The target is a bacterial DUF1844 domain-containing protein.

Target sequence: MEAPEKASQEEPREKKTAASAGLPEISFSAFVISLSTQALMHLGEIANPLSGKVETDIPVAKQLIDIIGVLREKTRGNLDSGEEKLMDDVLFDLRMRYVEAVKKK

Starting minibinder sequence: QKRRSKFLDKLVEGFKKIFKLIMEFDPDDDEEMEKFVEELEKAYEEVAEAAKDDGLNSKEIYEAIKQFFLQYFANLMSAKQRKKLLKKLEKKKQ

Structure prediction before any mutation:
């Protein structure tokens, strides 16, 4: 069994203008919001769009929150202050929601 | 003292409203599509405003939310419906 290996170099890019040629900019903030939304879905706060129903899965929500935590540590020293604040705010809020969800059981 | 993030609360509120509209309205109806677009744009603005209150970069969050909402809800629609949605969103850019 073989997994494809990534190219070993990432180009240092901070931002590109979104105006040229219709290419969308993928921001770190958009990525964090996407992960947070998935966690909220498994915490039972948002419905699953495919089923149209709230499908709570607390263990998966915890795993997603832990993934965001790993990203916070792996990105330390490489985020601007707004991105750092976003990560810290998201982690705090999601962890509180997780604790509240566990307490209800 | 820090509490729940306001912008995440607004994000959850926005998803609930927009998802309810999709489930209750026919996106092929021009009037209902206009209402959907209006509510979608309100959700962007409310989340971005809450992000600003939380000390985040509201412009960056607005663009991130707009892109995410557009992709997320567009995937619930047919290709024809997505094209119609995007046209209406571009017209409001003026």

The complexes described here are computer models, and every binding outcome is a prediction drawn from them, not a measurement.

What does p.Phe19Tyr/p.Leu56Met do to the starting binder? The candidate scores about level with it, so neither replacement is kept. In the first helix, Tyr19 adds a hydrogen bond to the backbone of target Gly52 but gives up phenylalanine's contact with Ala47. In a loop, Met56 keeps leucine's contacts with target Lys85 and Leu86 and also reaches Asp89. The gains and losses may simply cancel.

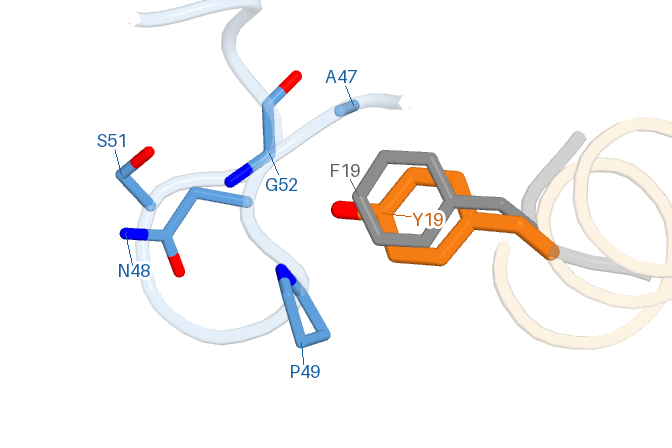
Binder p.Phe19Tyr near target Ala47, Pro49 and Gly52, with the old side chain gray, the new one orange and target residues blue. These views use one predicted model apiece and draw its polar contacts as dashes; the text counts only contacts that most of the models share.

How does the binder fare with p.Lys2Arg/p.Arg4Pro/p.Ala64Ile? This candidate scores below the starting design. Near the N-terminus, Arg2 loses lysine's contact with target Phe92, while Pro4 gives up arginine's packing against Asp93 and Arg97 and its salt bridge to Glu100. In the third helix, Ile64 extends alanine's contact with target Ala30 to Ser29 and Ile33. The N-terminal losses may outweigh that gain, though the replacements are not tested separately.

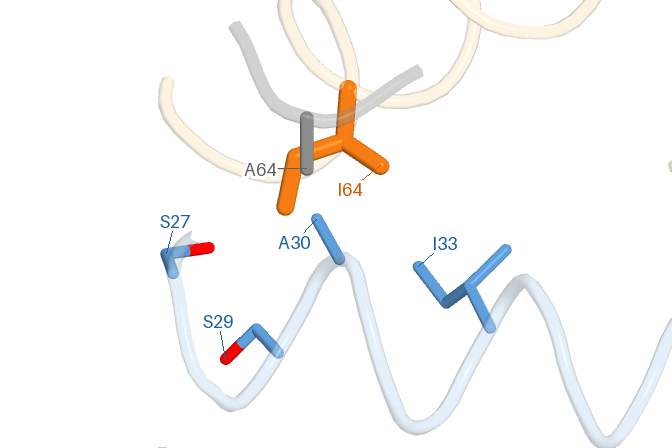
Binder p.Ala64Ile beside target Ser29, Ala30 and Ile33.

What follows from p.Lys2Ala/p.Phe15Lys/p.Leu76Phe? The candidate scores far below the starting design, and its placement on the target is too uncertain to read new contacts. Originally, Lys2 meets target Phe92, Phe15 lies against Thr37 and Ile46, and Leu76 touches Pro49. Putting a charge on the largely nonpolar patch under binder position 15 is a plausible cause, but any of the three could contribute.

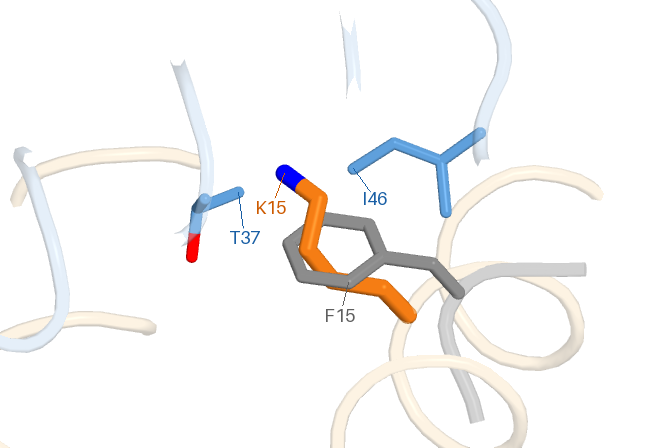
Binder p.Phe15Lys with target Thr37 and Ile46.

What is the effect of p.Phe68Leu, in the third helix? It is predicted to stabilize the complex, and the candidate becomes the best design so far. Phenylalanine rests on target Ser34 and Thr37. Leucine keeps both and adds Ile33, although binder Ile61 loses its own contact with that residue. A smaller, branched side chain seems to fit this stretch of target helix better than a flat ring.

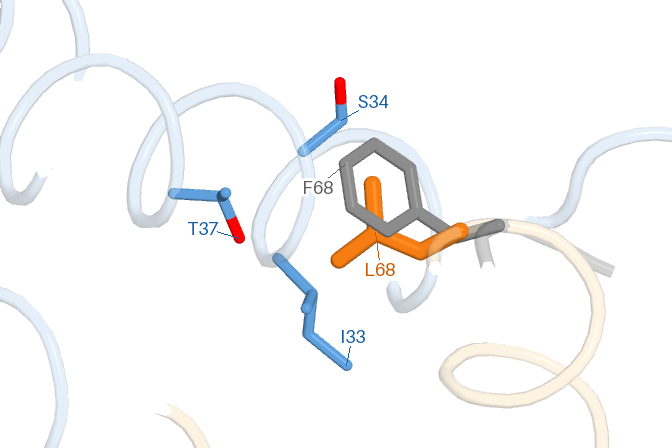
Binder p.Phe68Leu against target Ile33, Ser34 and Thr37.

With Leu68 in place, how does p.Phe19Val/p.Leu68Glu compare? It scores below the best design so far. Val19 has no lasting contact with the target, whereas phenylalanine reaches Ala47 and Gly52. Glu68 still meets target Ser34 and Thr37 but loses Ile33. Both replacements remove nonpolar contact, and one brings a charge to an uncharged surface, so either could account for the decline.

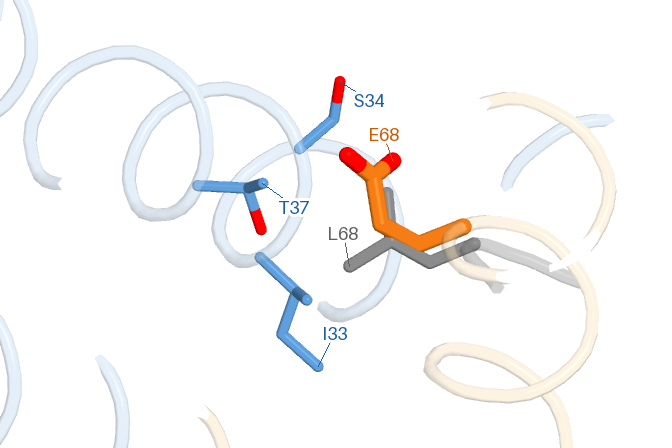
Binder p.Leu68Glu near target Ile33, Ser34 and Thr37.

What happens with p.Val12Thr, in the first helix? The replacement is predicted to destabilize the complex. Valine sits against target Leu40, Glu45 and Ile46, while threonine retains only Glu45. The two side chains have nearly the same shape, which suggests that trading a methyl group for a hydroxyl is what costs the binder its fit against the two hydrophobic residues.

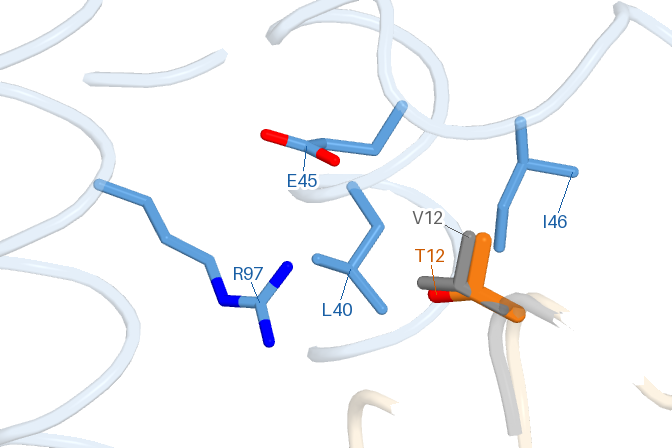
Binder p.Val12Thr among target Leu40, Glu45 and Ile46.

One helical turn earlier, where does p.Leu8Tyr leave the design? It scores far below the best design so far. Tyrosine keeps leucine's contacts with target Asp93 and Leu94, adds Leu40 and Val90, and hydrogen bonds to Ser36. However, binder Val12 loses target Glu45 and Ile46, and binder Ser5 loses its backbone hydrogen bond to Asp93. The rigid ring probably wins its own contacts by displacing its neighbors.

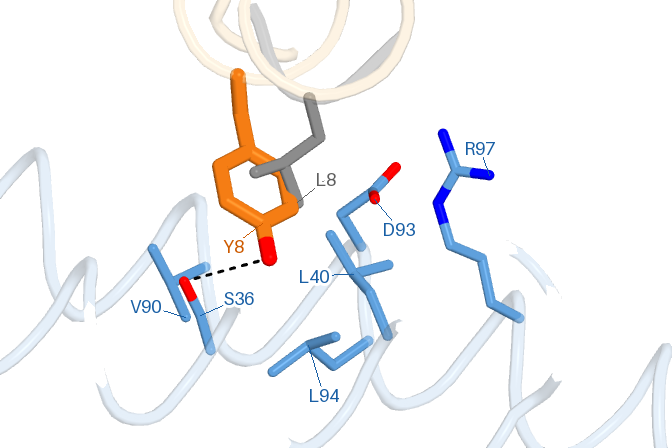
Binder p.Leu8Tyr surrounded by target Ser36, Leu40, Val90, Asp93 and Leu94.

How does the first helix respond to p.Leu8Met/p.Lys16Arg? This candidate scores above the best design so far and takes its place. Met8 retains target Asp93 and Leu94 and adds Leu40, perhaps because a flexible, unbranched chain can adapt to the available space. Lys16 only grazes target Glu45, whereas Arg16 forms a salt bridge with it and a hydrogen bond to its backbone. Either replacement, or both, could supply the gain.

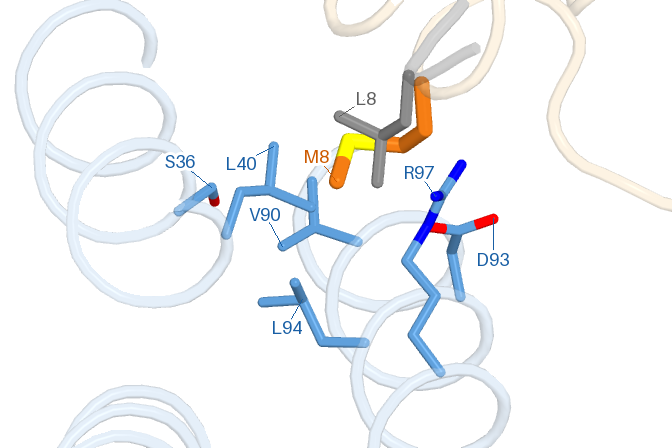
Binder p.Leu8Met with target Leu40, Asp93 and Leu94.

What comes of adding p.Asp9Thr/p.Leu11Phe/p.Leu85Ala? The combination is predicted to stabilize the complex, and all three are carried forward. Leu11 only brushes the target, while the larger Phe11 settles against Ile33 and Leu40. Thr9 gives up aspartate's salt bridge to target Arg97 but also removes a negative charge near Asp93. Meanwhile, binder Met8 shifts from target Leu40 to Val90. Binder position 85 has no persistent target contact before or after. Fuller hydrophobic packing is a plausible explanation, though no replacement is isolated.

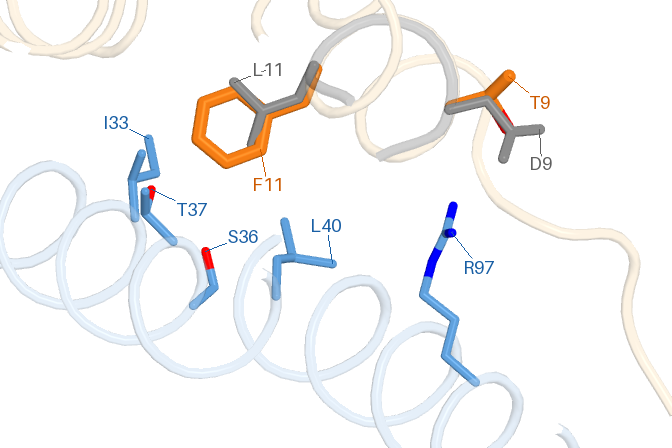
Binder p.Leu11Phe and p.Asp9Thr with target Ile33, Leu40 and Arg97.

How do the charge changes in p.Phe15Asp/p.Glu60Lys play out? The candidate scores far below the best design so far. Asp15 keeps target Ile46 but loses the ring's contact with Thr37. In the third helix, Lys60 exchanges glutamate's contacts with target Ser27 and Ser29, including a hydrogen bond, for a salt bridge to Asp80. It also removes a like-charge pairing with Glu83. Those electrostatic changes look helpful, so the cost may lie in the lost serine contacts or in placing a carboxylate against hydrophobic Ile46.

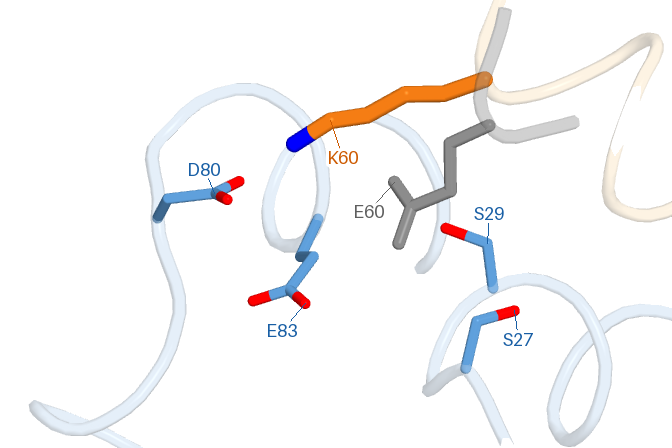
Binder p.Glu60Lys near target Ser27, Ser29, Asp80 and Glu83.

What about p.Phe15Met/p.Glu60Asp/p.Leu68Val? This candidate scores about the same as the best design so far and is not kept. Met15 holds target Ile46 and loses Thr37, and the shorter Asp60 scarcely reaches Ser29. Val68 touches target Ile33, Ser34 and Thr37, where Leu68 by now touches only Ile33. Methionine and aspartate at binder position 15 retain the same contact, so the different outcomes hint that nonpolar character matters there, although the accompanying replacements differ too.

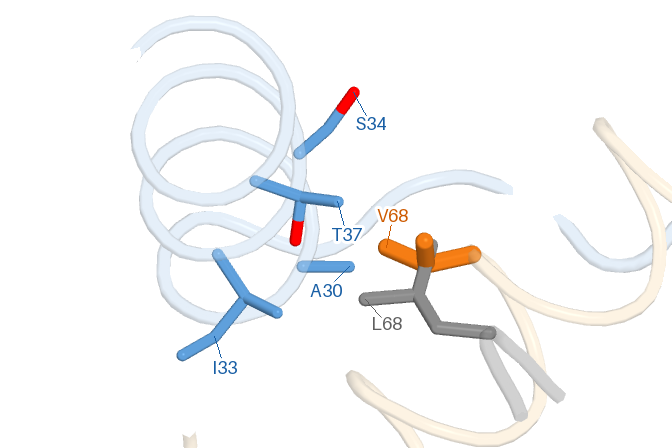
Binder p.Leu68Val against target Ile33, Ser34 and Thr37.

What does p.Phe7Asn/p.Ile61Leu bring? It scores far below the best design so far, and the model cannot place the binder reliably. Before the change, Phe7 in the first helix covers target Ile33 and Leu86, and Ile61 in the third also touches Ile33. Replacing an aromatic ring with a small polar amide seems the greater disturbance to this hydrophobic patch, though leucine's different branching may also matter.

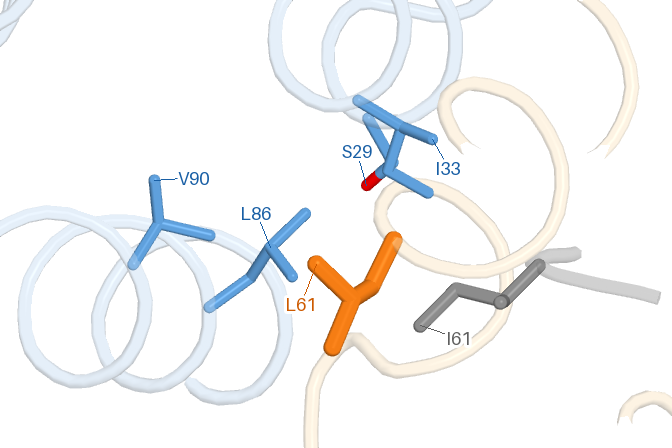
Binder p.Ile61Leu near target Ile33 and Leu86, with the candidate laid onto the earlier design's pose.

How does p.Phe11Asn perform on its own? It is predicted to destabilize the complex severely, again leaving no trustworthy binding arrangement. Phenylalanine spans target Ile33 and Leu40, and asparagine offers neither its reach nor its nonpolar surface. Since earlier designs manage with a leucine that hardly touches the target, the trouble is probably polarity at this site as well as lost contact.

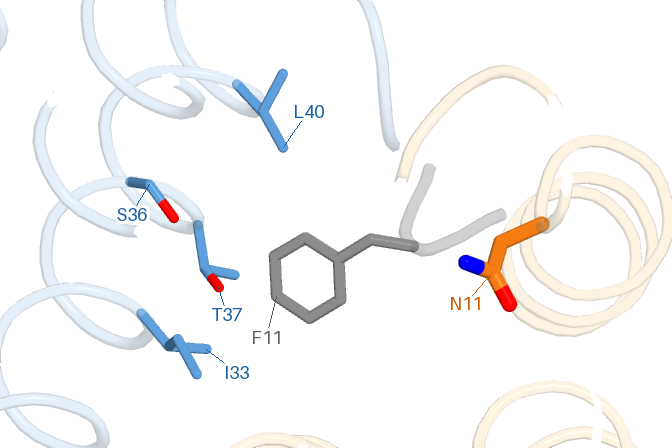
Binder p.Phe11Asn near target Ile33 and Leu40, with the candidate laid onto the earlier design's pose.

Where does p.Leu56Arg/p.Tyr72Phe land? The candidate scores far below the best design so far. Leu56 nestles against target Lys85 and Leu86, whereas arginine leaves both and only skims Asp80 and Gly82. In the third helix, Tyr72 contacts target Met41, Ala47 and Pro49 and hydrogen bonds to the Ala47 backbone. Phenylalanine, lacking the hydroxyl, keeps only Pro49. Two separate parts of the interface loosen, and their shares of the loss cannot be separated.

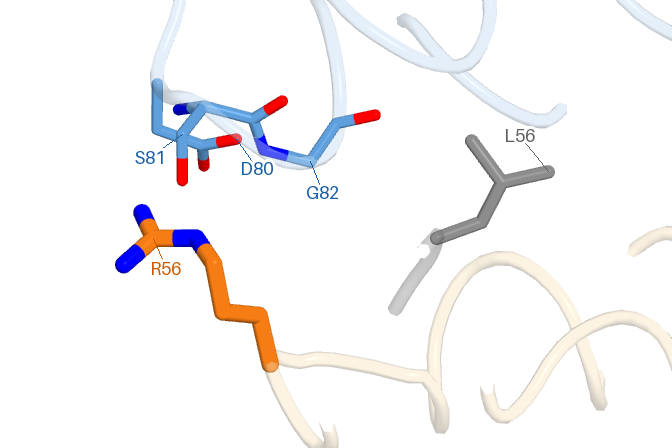
Binder p.Leu56Arg near target Asp80, Ser81 and Gly82, with the old binder laid onto the new pose.

What is the result of p.Arg4Tyr/p.Met8Arg? The pair is predicted to destabilize the complex greatly, and the binder shifts on the target. Tyr4 loses arginine's salt bridges to target Asp93 and Glu100 and finds no stable partner. Arg8 abandons methionine's contacts with target Val90, Asp93 and Leu94, making only a glancing contact with Asp89. Despite the acidic residues nearby, the site around binder position 8 appears to favor a nonpolar chain, though the lost salt bridges may be equally important.

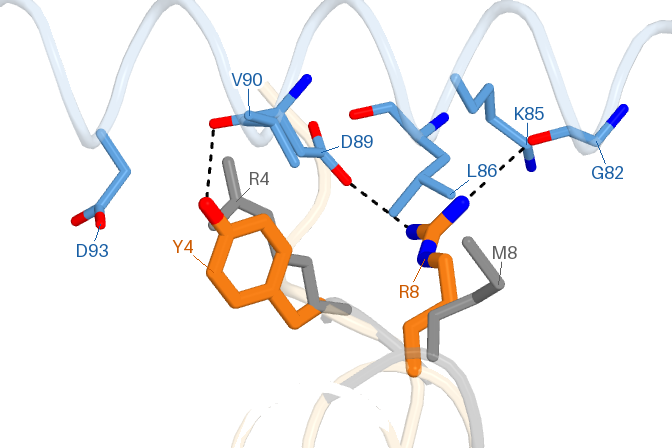
Binder p.Met8Arg and p.Arg4Tyr with target Asp89, Val90 and Asp93, the old binder laid onto the new pose.

How does the third helix take p.Ala64Ile/p.Ala79Met? The candidate scores above the best design so far and replaces it. Ile64 again extends alanine's contact with target Ala30 to Ser29 and Ile33. Ala79 hardly reaches the target, while Met79 lies along the loop residues Leu50, Ser51 and Gly52. Binder Glu60 loses some packing against target Ser27 and Ser29, but also its proximity to Glu83. Both larger side chains plausibly fill unused space. The earlier decline with Ile64 may therefore reflect its companions, although it is never tested alone.

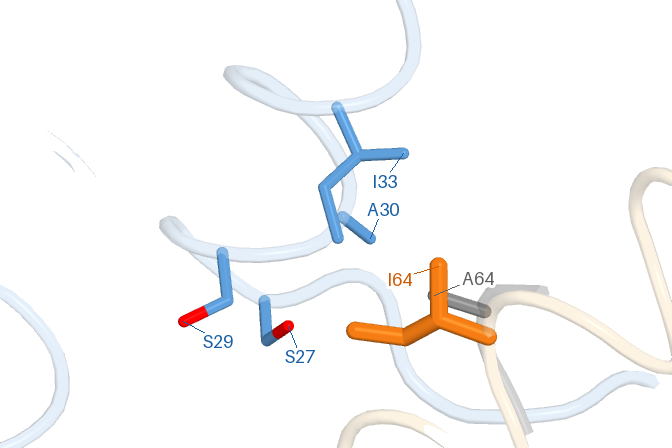
Binder p.Ala64Ile with target Ser29, Ala30 and Ile33.

What does p.Ser58Gly do, near the start of the third helix? The candidate scores on a par with the best design so far and is not adopted. Neither serine nor glycine makes sustained contact with the target, which fits the neutral outcome. Binder Gln67 loses its contact with target Pro24 at no evident cost.

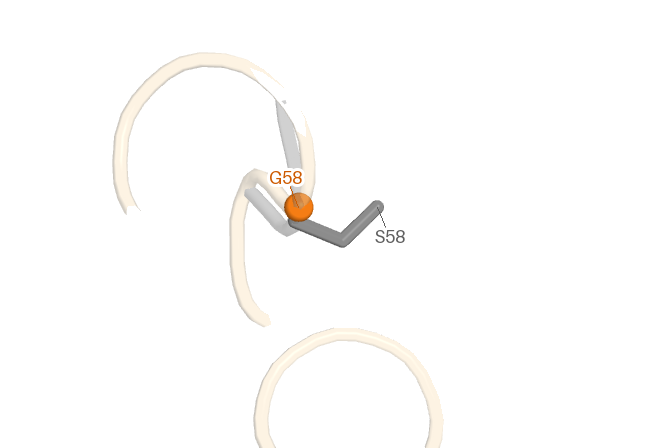
Binder p.Ser58Gly, with no target residue close enough to be drawn.

The best design overall carries p.Leu8Met/p.Asp9Thr/p.Leu11Phe/p.Lys16Arg/p.Ala64Ile/p.Phe68Leu/p.Ala79Met/p.Leu85Ala. It scores far above the starting binder, and its interface is modeled with confidence.

Final sequence: QKRRSKFMTKFVEGFRKIFKLIMEFDPDDDEEMEKFVEELEKAYEEVAEAAKDDGLNSKEIYEIIKQLFLQYFANLMSMKQRKKALKKLEKKKQ

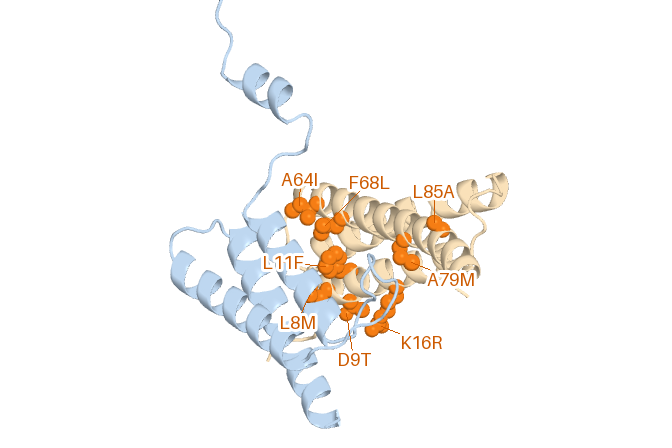
The whole final complex, with the target pale blue, the binder pale orange and side chains that differ from the start shown as orange spheres.

For this target, the predictions favor a nonpolar face on the binder's first helix. Phe7, Phe11, Val12 and Phe15 cover target Ile33, Thr37, Leu40, Ile46 and Leu86, while flexible Met8 fits against Val90 and Leu94. They also favor aliphatic side chains at binder positions 64 and 68, facing target Ile33, and a nonpolar residue at 56, facing Lys85 and Leu86. Along the target loop from Ala47 to Gly52, the favored design has an aromatic ring at 19, a hydrogen-bonding tyrosine at 72 and a long methionine at 79. Its charged contacts flank this core, with binder Arg4 pairing with target Asp93 and binder Arg16 with Glu45.

The clearest things to avoid, each shown by a single replacement, are polar side chains at binder positions 11 and 12 and a bulky tyrosine at 8. Candidates with a charge at 8, 15, 56 or 68, asparagine at 7, or no arginine at 4 also score lower, though always alongside other changes. A new hydrogen bond or salt bridge is not enough in these models when it comes at the expense of the hydrophobic fit.